Side-chain swaps in a nanobody modelled against a DUF6455 family protein

The starting design is a 118-residue nanobody (VHH) that sits across a largely helical surface of a DUF6455 family protein from Rhodobacterales, possibly one domain of the full protein. All structures and changes in binding described here are predicted by computation, and none has been measured.

Target: MSSNILHLGDPVTHFWMTRAVARIMGVNLSDAMAEGALSAKAYSDMVTTCRKCPLVAECQHWLATEAVPQNAAFEGCPNRCTLERLQ

Starting design: QVQLVESGGGLVRPGGSLRLSCAASGSISSLGMVGWYRQAPGKQRELVARIVLEDVKAYADSVKGRFTISRDNAKNAVYLQMNSLKPEDTAVYYCNAETATFSEDDYWGQGTQVTVSS

The predicted pose of the binder on its target:
């Protein structure tokens, strides 16, 4: 019998991972909020979405290989579509 | 408020090394994204190296294998070790650090000049 208990990743870790992924995609989330393209709730929801992601090691590897803006997040990022819309 | 002060710049011959330091007036351990940027005259500021969390490190292609970013939370500092320096590394180097807020406040140092002259 599998457990359906949702185990969220560390909130501090995923806060910074969400921001770092956005930056590599050329998205400034606070500018998006100031422009009305992203609500504070939607930003918070992105962090929660990131905390549900099982690909932490792959994400951190991608963050370590990319210092220049990219058009897309790493394959499998659950925030990919949201971030592409904010580009 | 966090204040950042860079040091360690200078004049060096090609192939030489420098170590830049970024000293923070607040606890740097609460700053989850810290980076070194550089700006040469007439060019846009560009990212050189970034450290996210404790040890997720990224480098611009032009410096990979030559530069190493590190942080020392006990000393409240971030470092950029620059080896095998080339004339094209000549720039003002800036430290940038961000806070854990949705406003994404960031802080910049005043910069330190690095000159690599043959």
């Amino acid at each position: 019998m599998s457990s359906n208990i949702l185990h969220l990743g560390d909130p501090v870790t995923h806060f910074w991972m969400t921001r770092a992924v956005a930056r590599i995609m050329g998205v400034n989330l606070s500018d998006a909020m100031a422009e009305g393209a992203l609500s504070a709730k939607a930003y918070s929801d992105m962090v929660t979405t990131c905390r549900k992601c099982p690909l932490v090691a792959e994400c951190q590897h991608w963050l370590a290989t990319e210092a220049v803006p990219q058009n897309a997040a790493f394959e499998g990022c659950p925030n990919r579509c949201t971030l592409e819309r904010l580009q | 408020q966090v204040q950042l002060v860079e040091s360690g710049g200078g004049l060096v011959r090609p192939g030489g090394s420098l170590r830049l330091s970024c000293a923070a007036s607040g606890s740097i351990s609460s700053l989850g994204m810290v980076g070194w940027y550089r700006q040469a005259p007439g060019k846009q500021r560009e990212l050189v190296a970034r450290i996210v969390l404790e040890d997720v490190k990224a480098y611009a292609d032009s410096v990979k294998g030559r530069f190493t970013i590190s942080r020392d939370n006990a000393k409240n500092a971030v470092y950029l070790q620059m080896n095998s320096l080339k004339p094209e590394d000549t720039a003002v180097y800036y430290c940038n650090a961000e806070t854990a807020t949705f406003s994404e406040d960031d802080y910049w140092g005043q910069g330190t000049q690095v000159t690599v002259s043959s």

Numbering runs sequentially along each chain, without an antibody scheme. Binder M33, in CDR1, lies against target W16, R19, A20 and R23. In CDR2, V52 meets target A20, L53 meets T13 and W16, and V56 meets Q60, L63 and A64. In CDR3, E98 and E104 form salt bridges with target R19 and R23, while A100 and F102 rest against F15. Each candidate is compared with the baseline, the best design up to that point.

Candidate 1. M33R in CDR1, with V56I in CDR2, is predicted to bind far worse. No reliable pose emerges. Arginine would bring a positive charge beside target R19 and R23, where methionine is neutral, and isoleucine adds bulk against Q60, L63 and A64. Repulsion is plausible, but the two swaps cannot be separated.

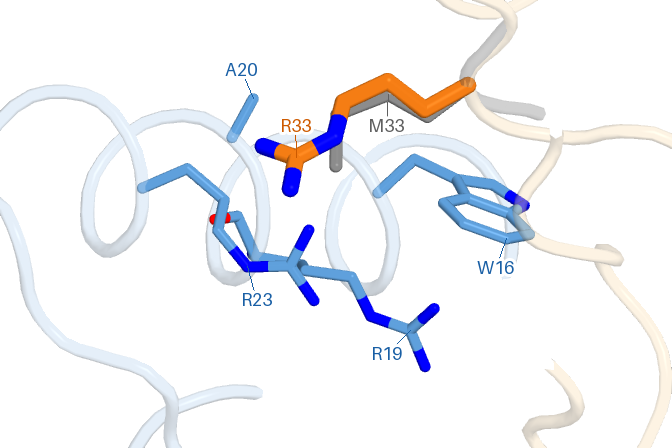
M33R laid onto the baseline pose near target W16, R19, A20 and R23, with the old side chain gray, the new one orange and target residues blue. The close-ups each come from a single predicted structure, whose polar contacts are dashed; the text goes by what most predictions agree on, which may be fewer bonds.

Candidate 2. Pairing L53I in CDR2 with F102L in CDR3 gives worse predicted binding. I53 retains the contacts with target T13 and W16. L102 keeps Y43 and gains a backbone hydrogen bond to target S30, but lets go of F15 and S44. Binder D106 replaces E104 as a partner of target R23, and binder D105 comes close to the like-charged D31. This rearrangement of CDR3 may be the cost, although neither swap is isolated.

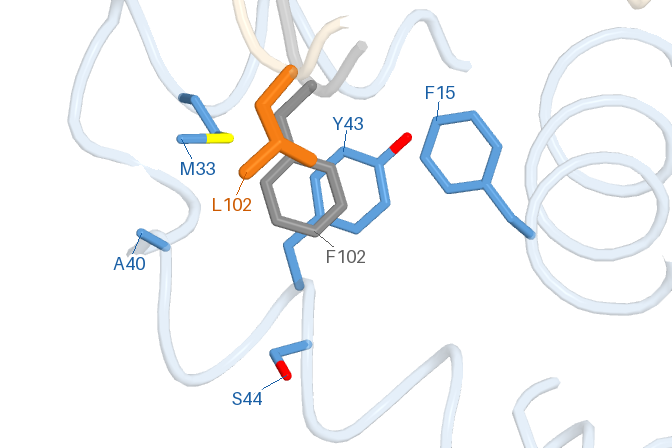
F102L with target F15, M33, A40, Y43 and S44.

Candidate 3. D106E, in CDR3, is predicted to bind better. The aspartate has no lasting contact with the target, whereas the glutamate forms a salt bridge with R23. The extra methylene probably lets the same charge reach the arginine more easily. This design becomes the baseline.

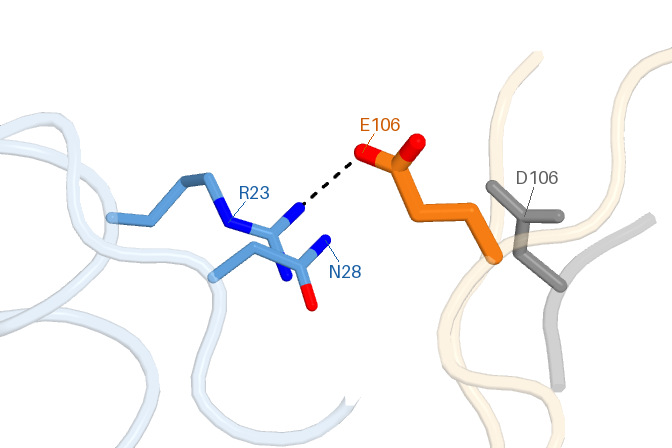
D106E with target R23 and N28.

Candidate 4. With K57I in CDR2 and E98D in CDR3, the design is expected to bind far worse. K57 only grazes target A64, and I57 has no steady partner. The shorter D98 keeps the salt bridge to R23 but loses R19 and W16. Binder M33 also loses R19 and R23, and V52 moves from target A20 to L63 and A64. The hold on the W16 helix appears to loosen, though this pair cannot show which swap is responsible.

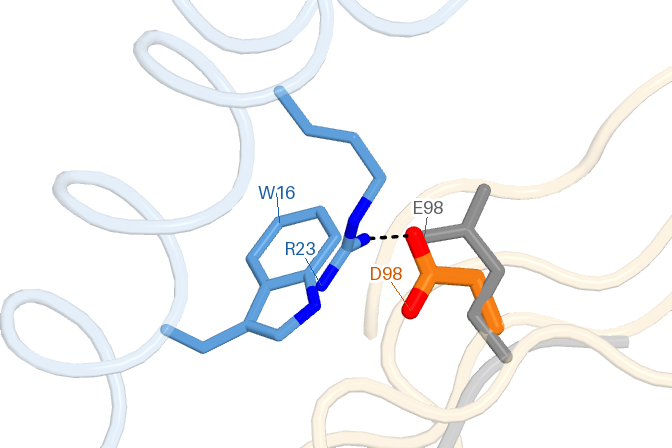
E98D with target W16 and R23, the old binder laid onto the new pose.

Candidate 5. The single CDR1 swap M33I is predicted to bind far worse. The methionine's contacts with target W16, R19, A20 and R23 give way to an uncertain pose. Isoleucine is also hydrophobic, but it is shorter and branches near the backbone, so the site seems to need methionine's reach and flexibility.

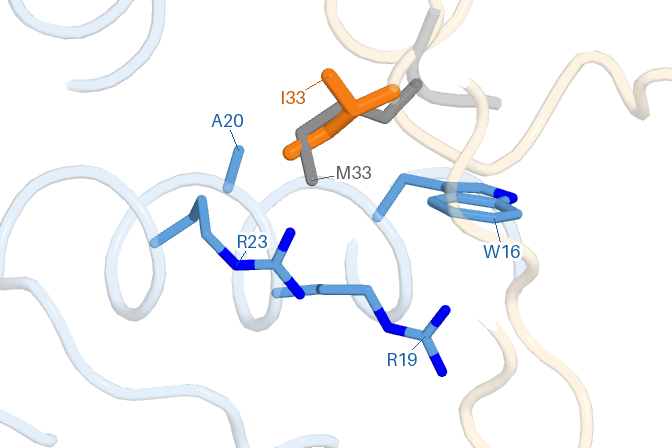
M33I laid onto the baseline pose beside target W16, R19, A20 and R23.

Candidate 6. Two CDR2 swaps, L53Y and Y59F, leave predicted binding far worse. The complex cannot be placed with confidence. In the baseline, L53 fits against target T13 and W16, while Y59 just brushes A67. A tyrosine ring may be too large for the leucine's place, but loss of the Y59 hydroxyl could also contribute.

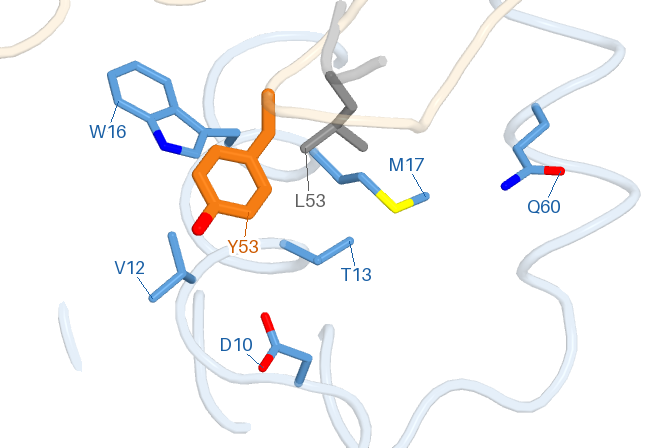
L53Y with target D10, V12, T13, W16, M17 and Q60.

Candidate 7. E98D returns with D105S, both in CDR3, and the design is predicted to bind better. Here D98 preserves the contact with target W16 and the salt bridges to R19 and R23. D105, which in this baseline pairs with those arginines and touches N28 and S30, becomes a serine that hydrogen-bonds to target D31. Binder A100 gains R19 and the T101 backbone bonds to target S30, while the backbone bonds from T99 and T101 to R19 disappear, as does the F102 contact with F15. A neutral hydroxyl may suit the surroundings of D31 better than an acid, but the gain belongs to the pair. Both swaps join D106E in the baseline. That E98D is tolerated here casts suspicion on K57I in candidate 4.

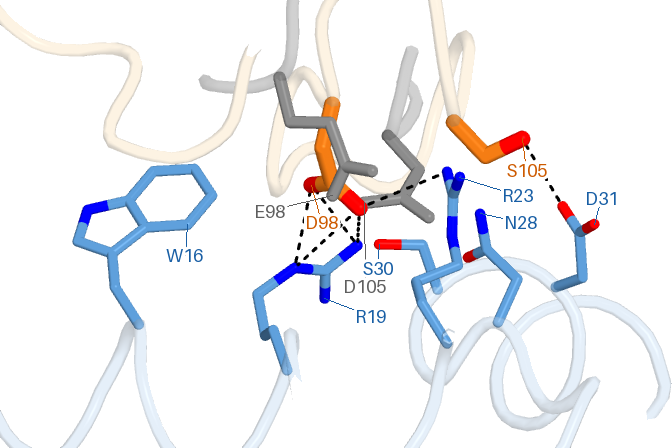
E98D and D105S with target W16, R19, R23, N28, S30 and D31.

Candidate 8. M33I, made on the updated baseline, is predicted to bind far worse. Once more, no dependable pose replaces the one in which methionine spans target W16, R19, A20 and R23. The apparent need for a long, unbranched side chain survives the changes to CDR3.

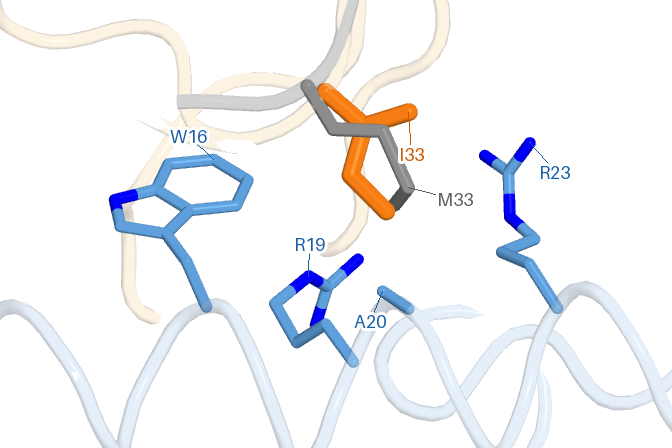
M33I laid onto the updated baseline pose near target W16, R19, A20 and R23.

Candidate 9. A100G, in CDR3, leaves predicted binding about the same. Without the methyl group, packing against target F15, W16 and R19 fades to a light touch, and binder S105 loses its hydrogen bond to D31. These contacts seem to contribute little, or their loss is offset in a way the model does not show. The baseline keeps alanine.

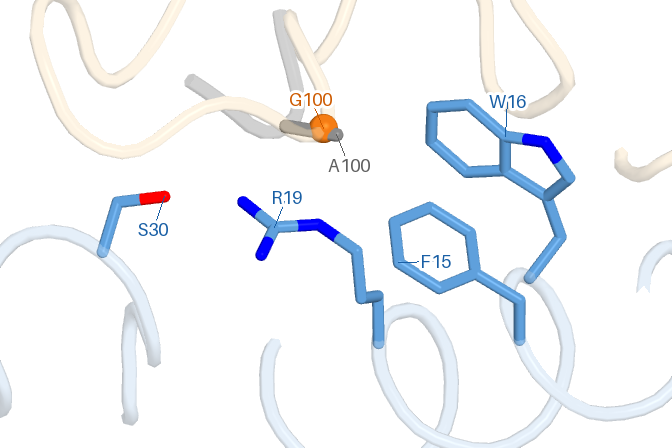
A100G with target F15, W16, R19 and S30.

Candidate 10. The CDR2 swap R50L is expected to bind worse. R50 lies against target I24 and hydrogen-bonds to the backbone of E66. Leucine keeps I24 and adds A20, but cannot make that bond. Binder L47 slips from target A67 to V68, and A58 loses A64. New contacts from binder Y37 to R23 and L53 to M17 do not make up the difference, suggesting that the arginine anchors this edge of the interface.

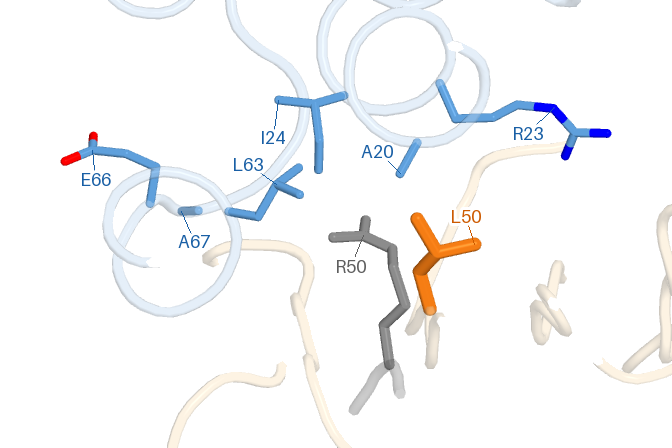
R50L with target A20, R23, I24, L63, E66 and A67.

Candidate 11. For G32L, in CDR1, the prediction is far worse binding. The glycine only skims target W16, and the leucine variant finds no convincing pose. There may be no room for a large side chain here, or the loop may rely on glycine's backbone freedom to position the neighboring M33.

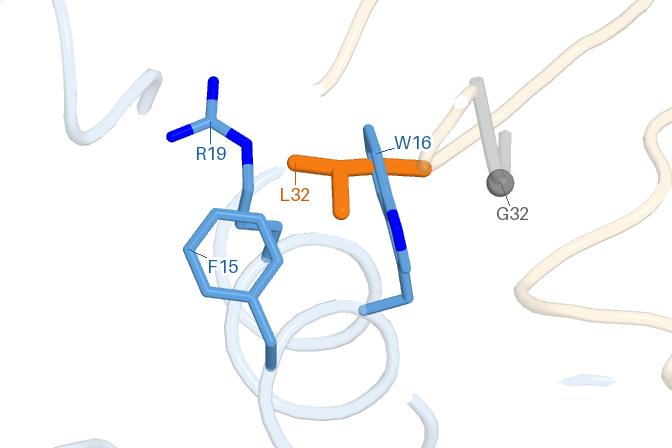
G32L laid onto the baseline pose beside target F15, W16 and R19.

Candidate 12. L53F, in CDR2, is predicted to bind far worse. The ring keeps target W16 and reaches M17 and L63, but leaves T13. Binder L31 gains W16 and E106 packs against R23, yet M33 loses W16 and R19, and V52 loses A20. The larger side chain seems to push its neighbors off the helix, consistent with the tyrosine result in candidate 6.

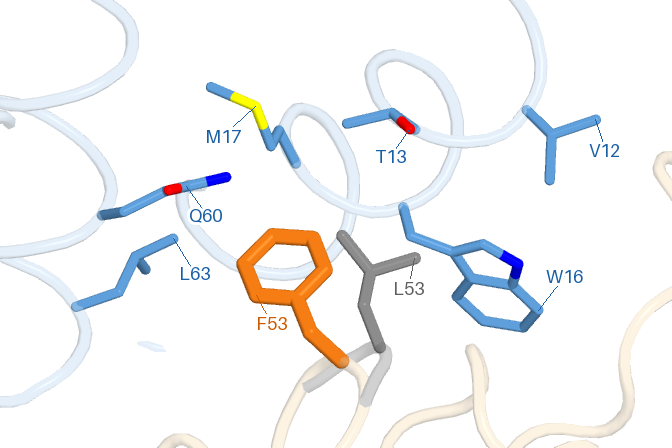
L53F with target V12, T13, W16, M17, Q60 and L63.

Candidate 13. Combining R50Q and V56L in CDR2 makes computed binding far worse. Q50 trades target I24 and the E66 backbone for packing and a backbone hydrogen bond at A20. L56 keeps Q60 and L63 but exchanges A64 for M17. Despite new contacts, including a backbone bond from binder K57 to target A64, L47 loses A67 and A58 loses A64. Those losses echo R50L and again suggest an anchoring role for arginine, though V56L may share the cost.

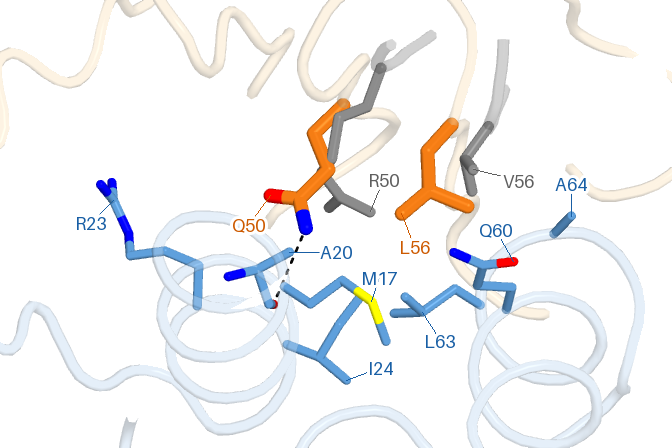
V56L and R50Q with target M17, A20, R23, I24, Q60, L63 and A64.

Candidate 14. S105P, in CDR3, is predicted to bind worse. Proline has no hydroxyl to offer target D31 and makes no stable contact. Binder A100 loses F15 and R19, while F102 regains F15 and takes over the backbone bond to target S30 from T101. Since A100G loses the D31 bond at no evident cost, proline's constraint on the loop may matter more than the missing bond.

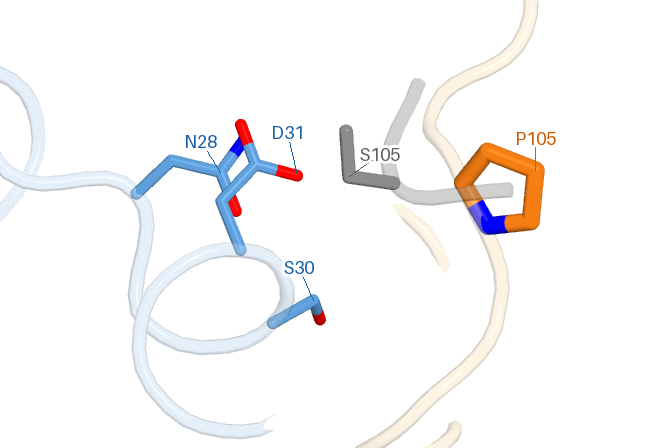
S105P with target N28, S30 and D31.

Candidate 15. With K57L in CDR2, the design is expected to bind far worse. Both side chains scarcely reach target A64, and the only losses are those of binder A100 with F15 and R19. The contacts do not explain so large an effect. Together with candidate 4, the result argues against a branched hydrophobic residue here.

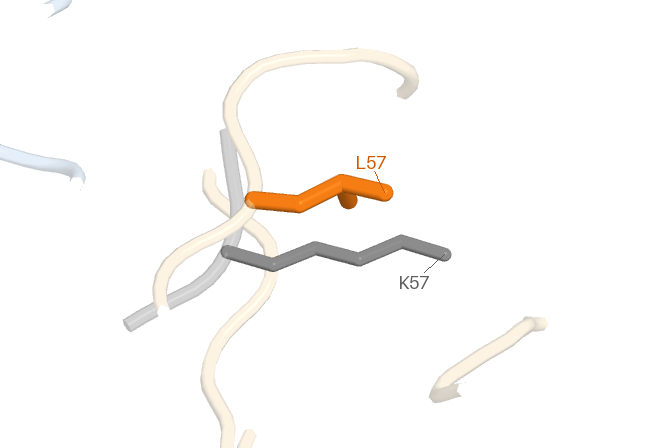
K57L, with no target residue close enough to be drawn.

Candidate 16. S30V and G32R, both in CDR1, give far worse predicted binding. Binder position 30 has no steady contact before or after. R32 presses against target W16 and the pose shifts: binder M33 loses R19, A20 and R23, while R50 gains A64 and V52 gains L63 and A64. As with G32L, bulk at position 32 may dislodge the methionine, although S30V is not tested alone.

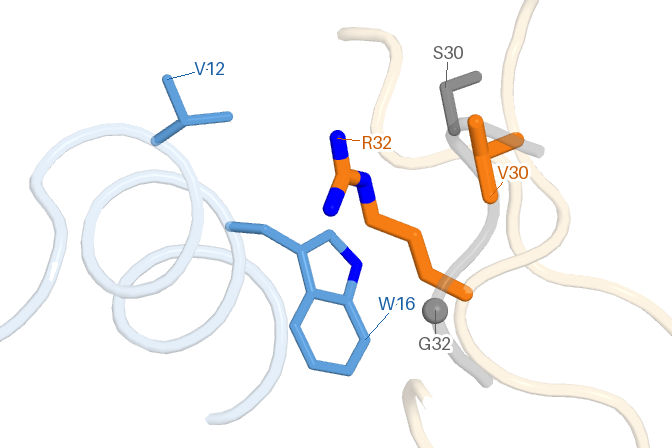
G32R and S30V with target V12 and W16, the old binder laid onto the new pose.

The best design overall is candidate 7, carrying E98D, D105S and D106E. It is predicted to bind far better than the starting design, with a confidently modelled interface.

Final design: QVQLVESGGGLVRPGGSLRLSCAASGSISSLGMVGWYRQAPGKQRELVARIVLEDVKAYADSVKGRFTISRDNAKNAVYLQMNSLKPEDTAVYYCNADTATFSESEYWGQGTQVTVSS

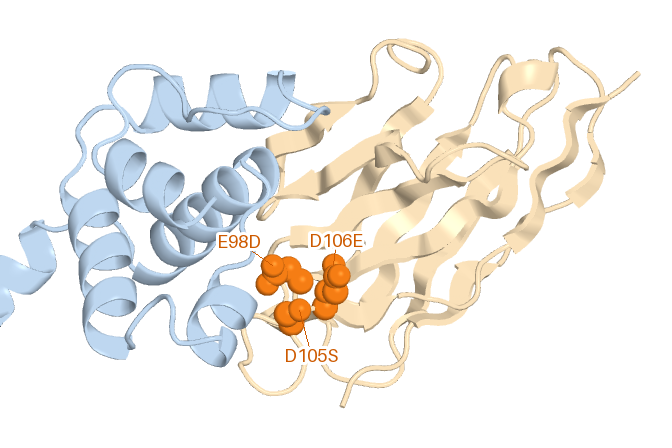
The final complex, with the target pale blue, the binder pale orange and the side chains that differ from the start as orange spheres.

Against this target, the predictions favor close nonpolar packing on the helix bearing W16 and A20, with acids placed to reach R19 and R23. Binder position 33 is best served by a long, flexible, neutral methionine, supported by V52 and a leucine at 53. D98 pairs with both arginines, and glutamate outperforms aspartate at 106, where it meets R23. Serine suits position 105, beside target D31, at least in combination with D98. On the other flank, R50 offers both the length to pack against target I24 and a hydrogen bond to the E66 backbone, while V56 covers Q60, L63 and A64. Position 100 accepts alanine or glycine.

The predictions disfavor isoleucine or arginine at binder position 33, bulk at 32, aromatic rings at 53, shorter neutral residues at 50, branched hydrophobic residues at 57 and proline at 105, with the firmest evidence coming from swaps made alone. Added contacts are not expected to help when they draw M33 and V52 away from the W16 helix.